User: The target is the iron donor protein CyaY from an Acidobacteriota bacterium.

Target sequence: MDISEFQQRASDLFEQLQDGLDRYQDDLDYEFGHAKLVIHALTKPDVYVVNTQQAAFQMWMAGQAKAWHFDWDEQREDWYDAKNKIGIHEALSTCLSQLCGKAITL

Starting nanobody, numbered sequentially along the chain: QVQLVESGGGLVQAGGSLRLSCAASGALSSFRHMTWFRQAPGKEREFVAAVVFERGRTTYLPSVKGRFTISRDNAKNTVYLQMSSLKPEDTAVYYCGGRLSSIDSDEYGRIYWGQGTQVTVSS

Predicted complex (target, then binder):
């Protein structure tokens, strides 16, 4: 993967995540800028952050003292964390569902 | 440091109205959203209402929806909670909270709280 491909796939992911988050505006707010997506719960102090790590060609996610590092997986066609064995959509959906106390599916 | 100061609490008869104010020491534009929470003695803190500033979106606890209205006045750096049709169960200390925009900083998850204002609704 070169830098151009990485930037395009990262941009696609950020659009997908923002479109998903827009369905839950009663529970969540977010800010996006500088290749960083910061997700706020309205009822809790907790925050999740998704950002690029271009030097590694990875997407990173962090919150509640945990971190995930996702590589693009060609077979899954998804950003996947091999260490935690989870894709980014599922990881973020699970974390936000726990935070909000209701089903959040991104 | 940002400071939030609540006012407007007091004693009111059931069915009455109050308007709470939350004055910020900095510009409201520095916040992503402002919230009102309440806490009755021996109870956990309960979300009441929020306003998300970018789009003006408001969200309410179901039991207060239609009775309470959150609003803002940017010129006065103040968020309001207009409470109507008050019930004894609305008795609590009301707190405002504000989350600063964090896109340009490393201060994630930070919420600033006021000291609270007492609302007592008598039957």
């Amino acid at each position: 993967m070169d830098i151009s491909e990485f930037q395009q796939r990262a941009s696609d992911l950020f659009e997908q995540l923002q479109d998903g988050l827009d369905r839950y505006q009663d529970d969540l707010d977010y800010e996006f800028g500088h290749a960083k997506l910061v997700i706020h719960a309205l009822t809790k102090p907790d925050v999740y952050v998704v950002n690029t790590q271009q030097a590694a060609f990875q997407m990173w996610m962090a919150g509640q003292a945990k971190a995930w590092h996702f590589d693009w997986d060609e077979q899954r066609e998804d950003w996947y964390d091999a260490k935690n064995k989870i894709g980014i959509h599922e990881a973020l959906s699970t974390c936000l569902s726990q935070l909000c106390g209701k089903a959040i599916t991104l | 440091q940002v400071q939030l100061v609540e006012s407007g609490g007091g004693l009111v008869q059931a069915g009455g109205s109050l308007r709470l104010s939350c004055a910020a020491s900095g510009a409201l534009s520095s916040f992503r959203h402002m919230t009102w929470f309440r806490q009755a003695p021996g109870k956990e803190r309960e979300f009441v209402a929020a306003v998300v500033f970018e789009r003006g979106r408001t969200t309410y606890l179901p039991s207060v929806k239609g009775r309470f209205t959150i609003s803002r006045d940017n010129a006065k750096n103040t968020v309001y909670l207009q409470m109507s049709s008050l019930k004894p169960e609305d008795t609590a200390v009301y707190y405002c909270g504000g989350r600063l925009s964090s896109i340009d900083s490393d201060e994630y998850g930070r919420i600033y709280w006021g000291q609270g204002t007492q609302v007592t609704v008598s039957s």

Expert: Every structure and binding outcome discussed here is a computational prediction, not a measurement.

User: The first variant changes nanobody Arg32 to Tyr, Arg57 to Lys and Ser101 to His. The arginines form salt bridges with target Asp29 and Asp26, respectively, and the serine hydrogen-bonds to target Glu31. What happens?

Expert: These edits are expected to reduce affinity, so the starting nanobody remains the reference, the best design so far. No reliable binding arrangement emerges, leaving the cause unclear.

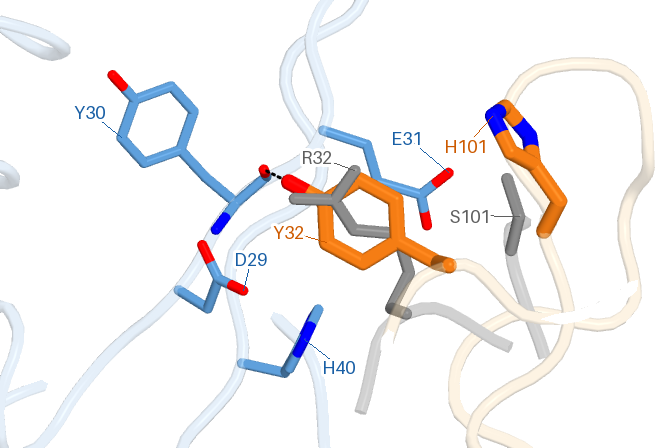
Arg32 to Tyr and Ser101 to His, with old side chains gray, new ones orange and target residues, including Asp29 and Glu31, blue. Here and below, any dashes link polar atoms that lie close in one sampled model; only those that persist from model to model count as bonds in the text.

User: What about Gly109 to Leu and Ile111 to Phe in CDR3? The glycine grazes target Pro45 and Val47, and the isoleucine rests against that proline.

Expert: The pair is expected to enhance affinity and becomes part of the reference. Leu109 only brushes target Val47, while Phe111 lies against Pro45. Nanobody Thr35 and Phe47 gain contacts with target Leu42, and nanobody Phe37 with target Lys44. An aromatic face may suit the proline ring, though neither edit is tested alone.

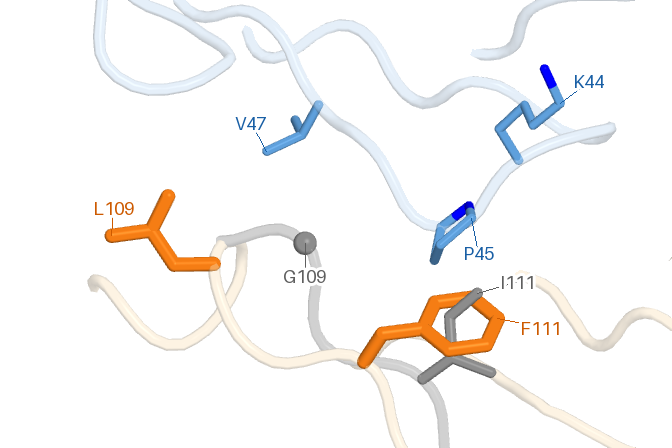
Ile111 to Phe and Gly109 to Leu near target Lys44, Pro45 and Val47.

User: Next come Thr59 to Arg, Ser101 to His and Ser105 to Asp. On the target, the old residues respectively hydrogen-bond to the Asp26 backbone, hydrogen-bond to Glu31 and skim Lys36.

Expert: Reduced affinity is expected, and the reference stays. Both bonds survive and Arg59 adds a salt bridge to target Asp27, but nanobody Thr35 and Phe47 lose target Leu42. Those losses may outweigh the added charge pair.

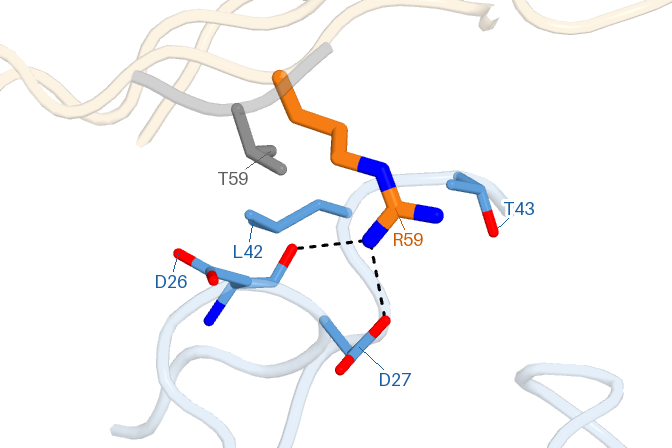
Thr59 to Arg near target Asp26 and Asp27.

User: How do Ser101 to Arg and Phe111 to Met fare? The serine bonds to target Glu31, and the ring covers target Pro45.

Expert: They are expected to reduce affinity and are dropped. Arg101 hardly reaches target Glu31 despite its complementary charge. Met111 still meets target Pro45, but nanobody Trp113 no longer does, suggesting a looser fit at both sites.

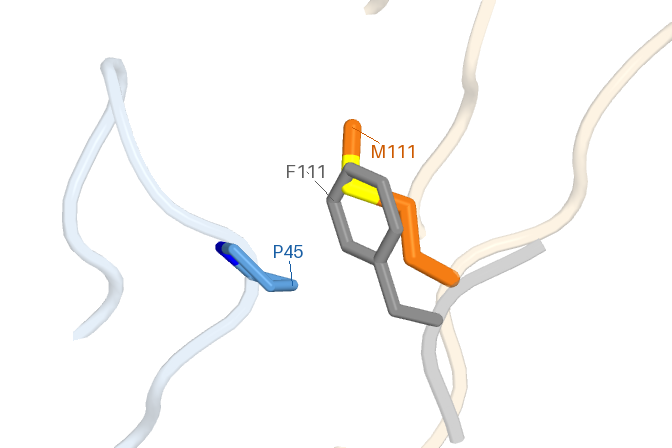
Phe111 to Met beside target Pro45.

User: Consider Ala50 to Leu, Arg99 to Met and Leu100 to Ile. Arg99 hydrogen-bonds to target His40 and the Pro45 backbone, while the other two lightly touch target Leu42 and Glu31, respectively.

Expert: A large reduction in affinity is expected, so none is kept. The complex is too uncertain to describe. Methionine cannot donate arginine's hydrogen bonds, which is one possible contributor.

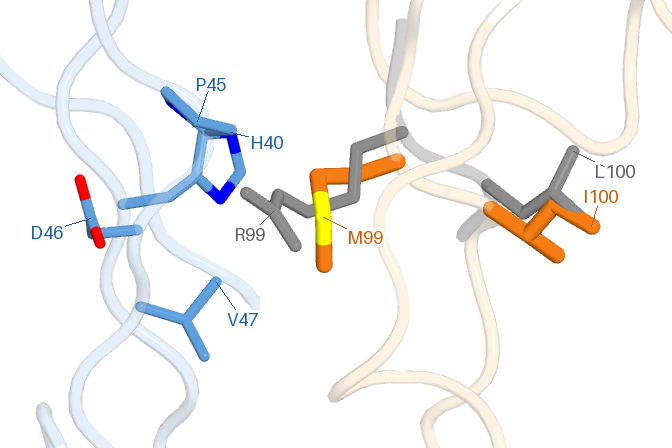
Arg99 to Met and Leu100 to Ile near target His40 and Pro45.

User: And Val52 to Tyr with Tyr108 to Ile? The valine sits against target Asp29 and Leu42, the tyrosine against target Val38 and Val49.

Expert: This variant is expected to reduce affinity sharply and is set aside. Tyr52 adds a hydrogen bond to target Asp29, but Ile108 loses target Val49, and nanobody His33, Thr35 and Phe47 all lose target Leu42. The bulky new ring may displace its neighbors.

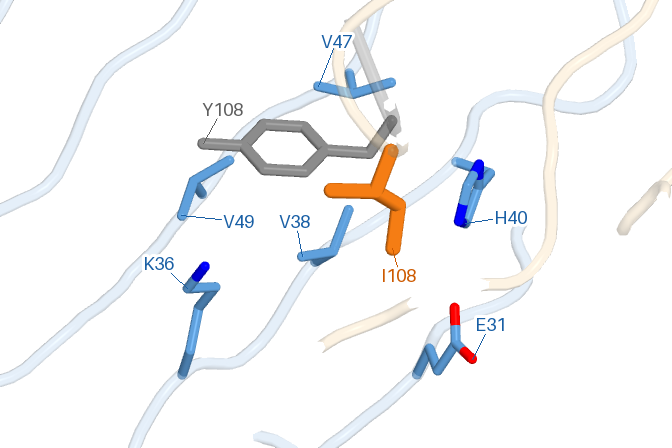
Tyr108 to Ile near target Val38 and Val49.

User: What follows from Arg57 to Gln, Leu100 to Thr and Tyr108 to Leu? On the target, the arginine engages Gln25 and Asp26, the leucine grazes Glu31, and the tyrosine covers Val38 and Val49.

Expert: Affinity is expected to stay about the same, leaving the reference in place. Gln57 hydrogen-bonds to target Asp26, Thr100 remains peripheral, and Leu108 contacts target Lys36 and Val38. A new salt bridge from nanobody Arg55 to target Asp29 may offset the one Arg57 made.

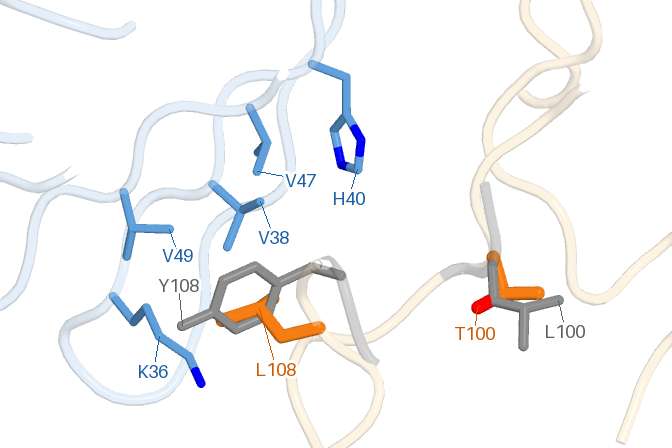
Tyr108 to Leu and Leu100 to Thr near target Lys36, Val38 and His40.

User: Take Arg32 to Tyr and Ser102 to Ile. The arginine engages target Asp29, Tyr30 and Glu31, and the serine bonds to that glutamate through both backbone and side chain.

Expert: Together they are expected to reduce affinity, and neither is retained. Tyr32 keeps those partners and adds target His40. Ile102 gains packing but has no side-chain bond to target Glu31, so the missing hydroxyl is a plausible cost.

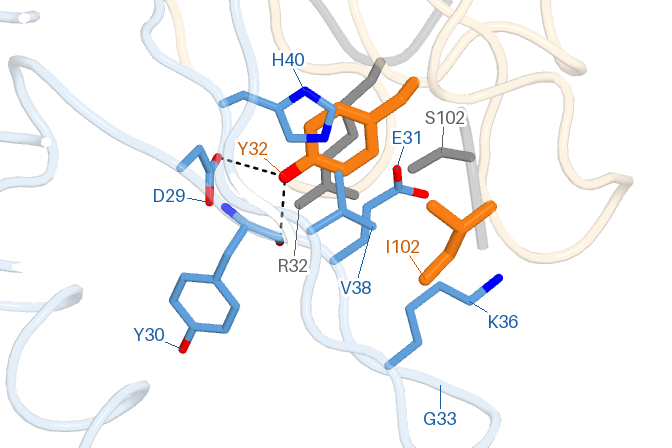
Arg32 to Tyr and Ser102 to Ile near target Asp29, Glu31 and His40.

User: How about Thr59 to Asp and Ser101 to Arg? These currently hydrogen-bond to the target's Asp26 backbone and Glu31, respectively.

Expert: The expected effect is reduced affinity, so the reference holds. Both bonds give way to glancing contacts. Small hydroxyl groups probably fit better here, and Asp59 may also be repelled by target Asp26.

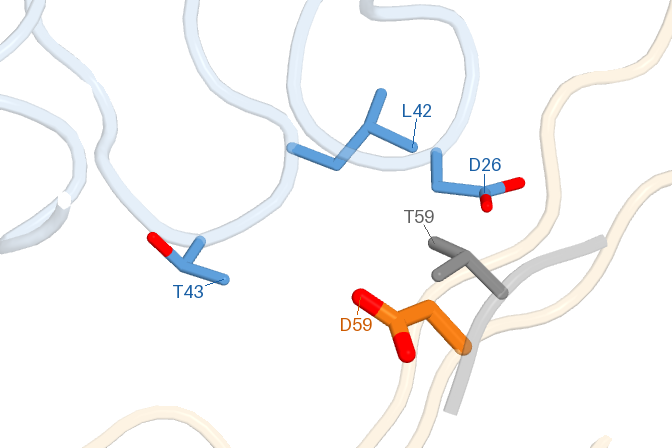
Thr59 to Asp near target Asp26 and Thr43.

User: Another variant has Arg99 to Tyr, Ile103 to Val and Phe111 to Ile. On the target, the arginine bonds to His40 and Pro45, the isoleucine lies along Glu31 through Gly33, and the phenylalanine meets Pro45.

Expert: Greatly reduced affinity is expected, and the variant is discarded. Val103 and Ile111 keep their packing partners, whereas Tyr99 merely leans on target Pro45. Losing both of arginine's hydrogen bonds may matter, though the edits cannot be separated.

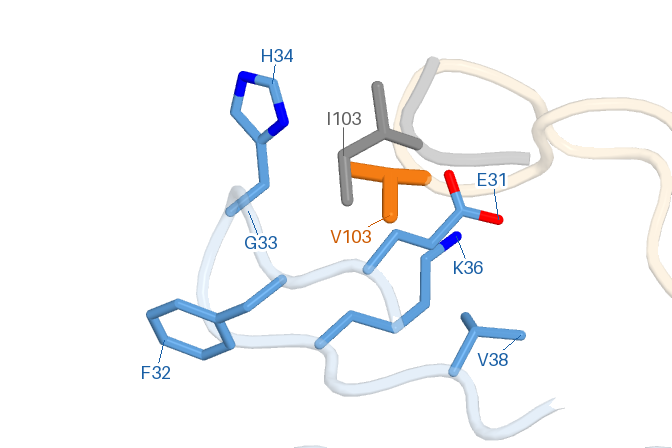
Ile103 to Val beside target Glu31, Phe32 and Gly33.

User: What of Arg32 to Tyr, Arg55 to Lys and Asp106 to Gly? Their target contacts include, in order, an Asp29 salt bridge, a Gln25 hydrogen bond and a faint touch on Lys36.

Expert: Little change in affinity is expected, and the reference stands. Tyr32 hydrogen-bonds to target Asp29 and reaches His40, while Lys55 supplies a salt bridge to that aspartate. An aromatic residue thus seems tolerable at nanobody position 32.

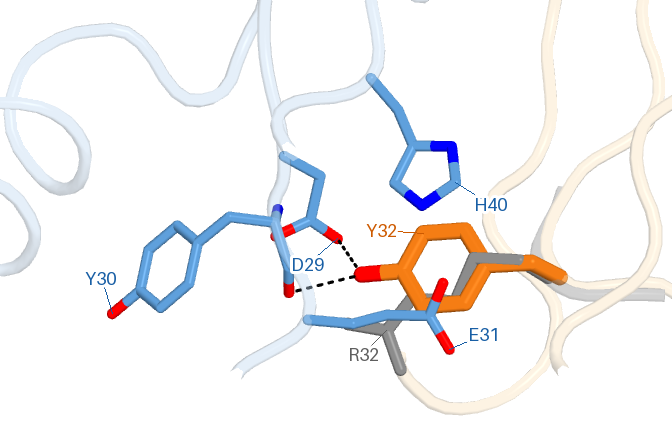
Arg32 to Tyr near target Asp29, Glu31 and His40.

User: Now Arg32 to Trp, Ile103 to Tyr and Ser105 to Asn. On the target, the arginine spans Asp29 through Glu31, the isoleucine spans Glu31 through Gly33, and the serine skims Lys36.

Expert: This combination is expected to enhance affinity, making it the new reference. Trp32 hydrogen-bonds to target Asp29 and spreads across Tyr30, Glu31 and His40, while nanobody Arg55 takes over the salt bridge. Tyr103 and Asn105 make little or no contact, so the broad indole ring is a plausible, unisolated contributor.

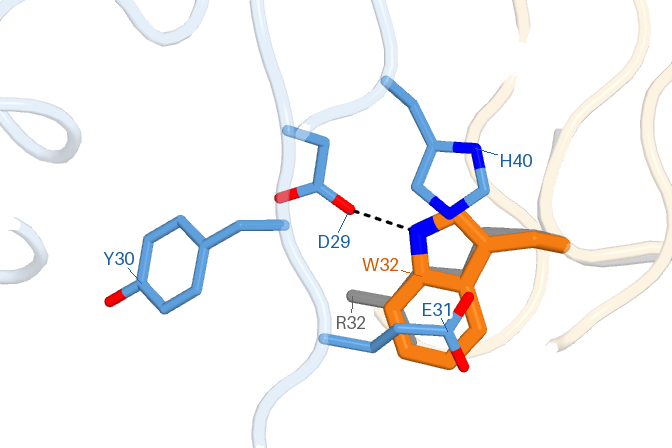
Arg32 to Trp near target Asp29, Tyr30, Glu31 and His40.

User: Suppose the edits are Trp32 to Arg, Arg99 to Phe and Ser101 to Ile. The tryptophan has the contacts just described, Arg99 meets target His40, Val47 and the Pro45 backbone, and Ser101 bonds to target Glu31.

Expert: They are expected to reduce affinity substantially and are not adopted. Arg32 forms salt bridges with target Asp29 and Glu31, and Phe99 packs broadly, but nanobody positions 99 and 101 lose their hydrogen bonds. Hydrophobic bulk seems a poor substitute for them.

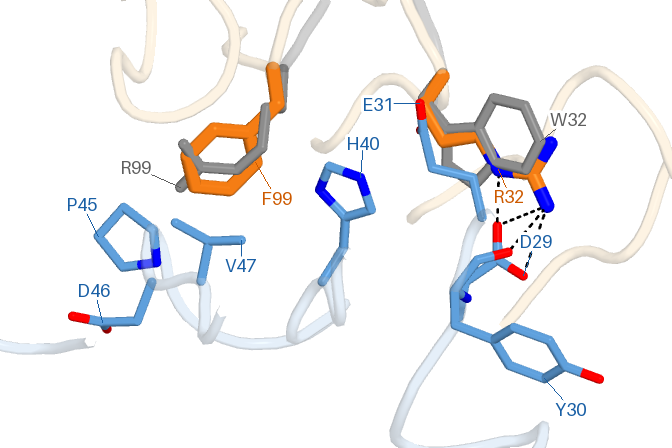
Trp32 to Arg and Arg99 to Phe near target Asp29, His40 and Pro45.

User: What do His33 to Leu and Arg99 to Tyr do? Both old residues touch target His40, the histidine also meeting target Leu42 and the arginine target Pro45 and Val47.

Expert: Expected affinity is much reduced, so the reference is unchanged. There is no dependable model of the contacts, although the result matches earlier variants that replace Arg99.

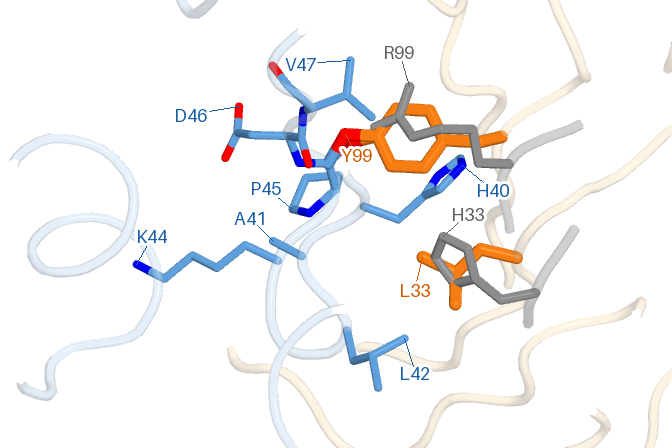
Arg99 to Tyr and His33 to Leu near target His40, Leu42 and Pro45.

User: And His33 to Tyr, Val52 to Ile and Tyr103 to Gln? On the target, the histidine contacts His40 and Leu42, the valine contacts Asp29 and Leu42, and the tyrosine grazes Glu31.

Expert: Enhanced affinity is expected, and all three enter the reference. Each keeps the same partners, while nanobody Phe37 gains target Pro45 and nanobody Arg55 bonds to the target's Tyr30 backbone. Somewhat larger side chains may fit more snugly around target Leu42, but other contacts disappear, so the explanation is uncertain.

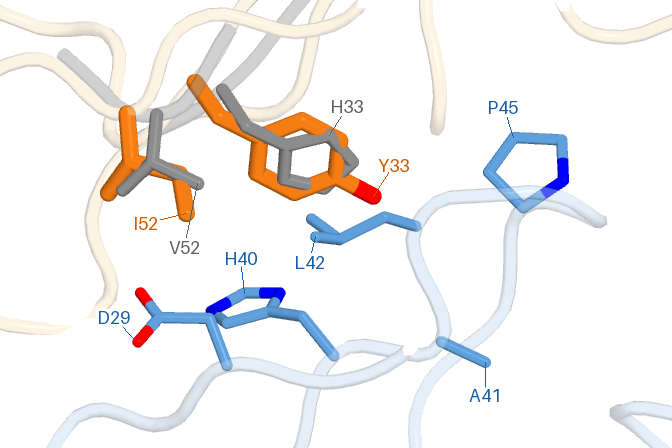
His33 to Tyr and Val52 to Ile near target Asp29, His40 and Leu42.

User: Consider Trp32 to Phe, Tyr33 to Phe and Arg55 to Lys. On the target, the tryptophan bonds to Asp29, the tyrosine covers His40 and Leu42, and the arginine engages Asp29 and the Tyr30 backbone.

Expert: This set is expected to reduce affinity and is left out. Both rings still pack and Lys55 keeps the salt bridge, but the hydrogen bonds to target Asp29 and Tyr30 vanish. Shape and charge alone appear insufficient.

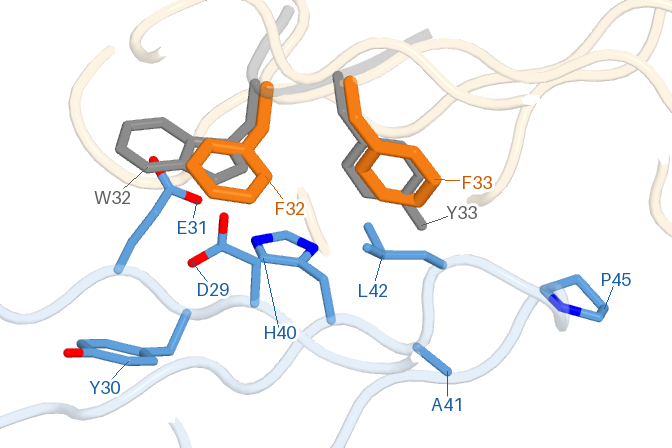
Trp32 to Phe and Tyr33 to Phe near target Asp29, His40 and Leu42.

User: What about Trp32 to Tyr, Asp104 to Gly and Tyr108 to Pro? Trp32 contacts target Asp29, Glu31 and His40, the nanobody's aspartate has no stable partner, and Tyr108 rests on target Val38.

Expert: A reduction in affinity is expected, so the reference carries on. Tyr32 preserves those contacts, but neither Gly104 nor Pro108 holds the target. Lost packing or altered CDR3 shape could be responsible, since glycine loosens a backbone and proline constrains it.

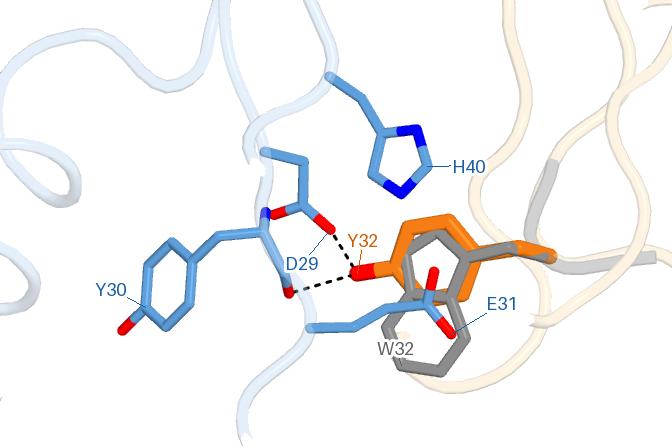
Trp32 to Tyr near target Asp29, Glu31 and His40.

User: How do Trp32 to Arg, Leu100 to Arg and Ser102 to Tyr compare? The tryptophan bonds to target Asp29 and covers Glu31 and His40; the leucine brushes that glutamate, and the serine hydrogen-bonds to it.

Expert: They are expected to reduce affinity greatly and are not kept. Arg32 pairs with target Asp29 but misses His40, Arg100 stays peripheral, and Tyr102 trades its side-chain bond to target Glu31 for other contacts. Nanobody Arg55 loses target Asp29 and Tyr30, perhaps through competition with Arg32.

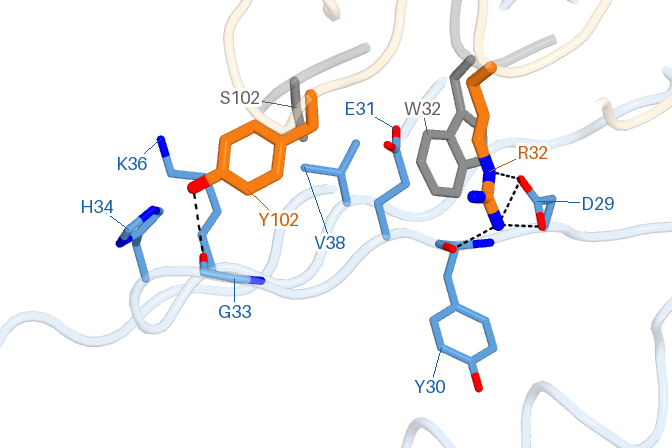
Ser102 to Tyr and Trp32 to Arg near target Asp29, Glu31 and Gly33.

User: Which design is best overall?

Expert: The current reference is expected to enhance affinity greatly over the start, and its predicted interface is confident. It carries Arg32 to Trp, His33 to Tyr, Val52 to Ile, Ile103 to Gln, Ser105 to Asn, Gly109 to Leu and Ile111 to Phe.

Final sequence: QVQLVESGGGLVQAGGSLRLSCAASGALSSFWYMTWFRQAPGKEREFVAAVIFERGRTTYLPSVKGRFTISRDNAKNTVYLQMSSLKPEDTAVYYCGGRLSSQDNDEYLRFYWGQGTQVTVSS

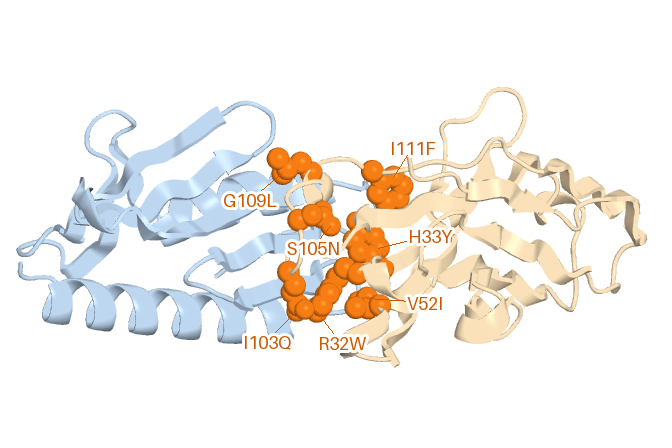
The final complex, with the target pale blue, the nanobody pale orange and side chains that differ from the start as orange spheres.

User: What does this target want from a binder?

Expert: The predictions favor hydrogen-bond donors along the target's acidic stretch from Asp26 to Glu31. The nanobody supplies a broad ring at Trp32, positive charge at Arg55 and Arg57, and small hydroxyl groups at Thr59, Ser101 and Ser102.

They also favor hydrophobic cover nearby: nanobody Tyr33, Phe47 and Ile52 around target Leu42, nanobody Phe37, Phe111 and Trp113 around target Pro45, and nanobody Tyr108 on target Val38, where leucine also seems tolerated.

The clearest warning is against replacing nanobody Arg99, which lies on target His40 and Val47, since every variant doing so has much lower predicted affinity. The predictions also discourage larger residues at nanobody positions 101 and 102 and, more tentatively, charge at 59 or an aromatic ring at 52. Because the edits always come in groups, each single-position preference remains an inference.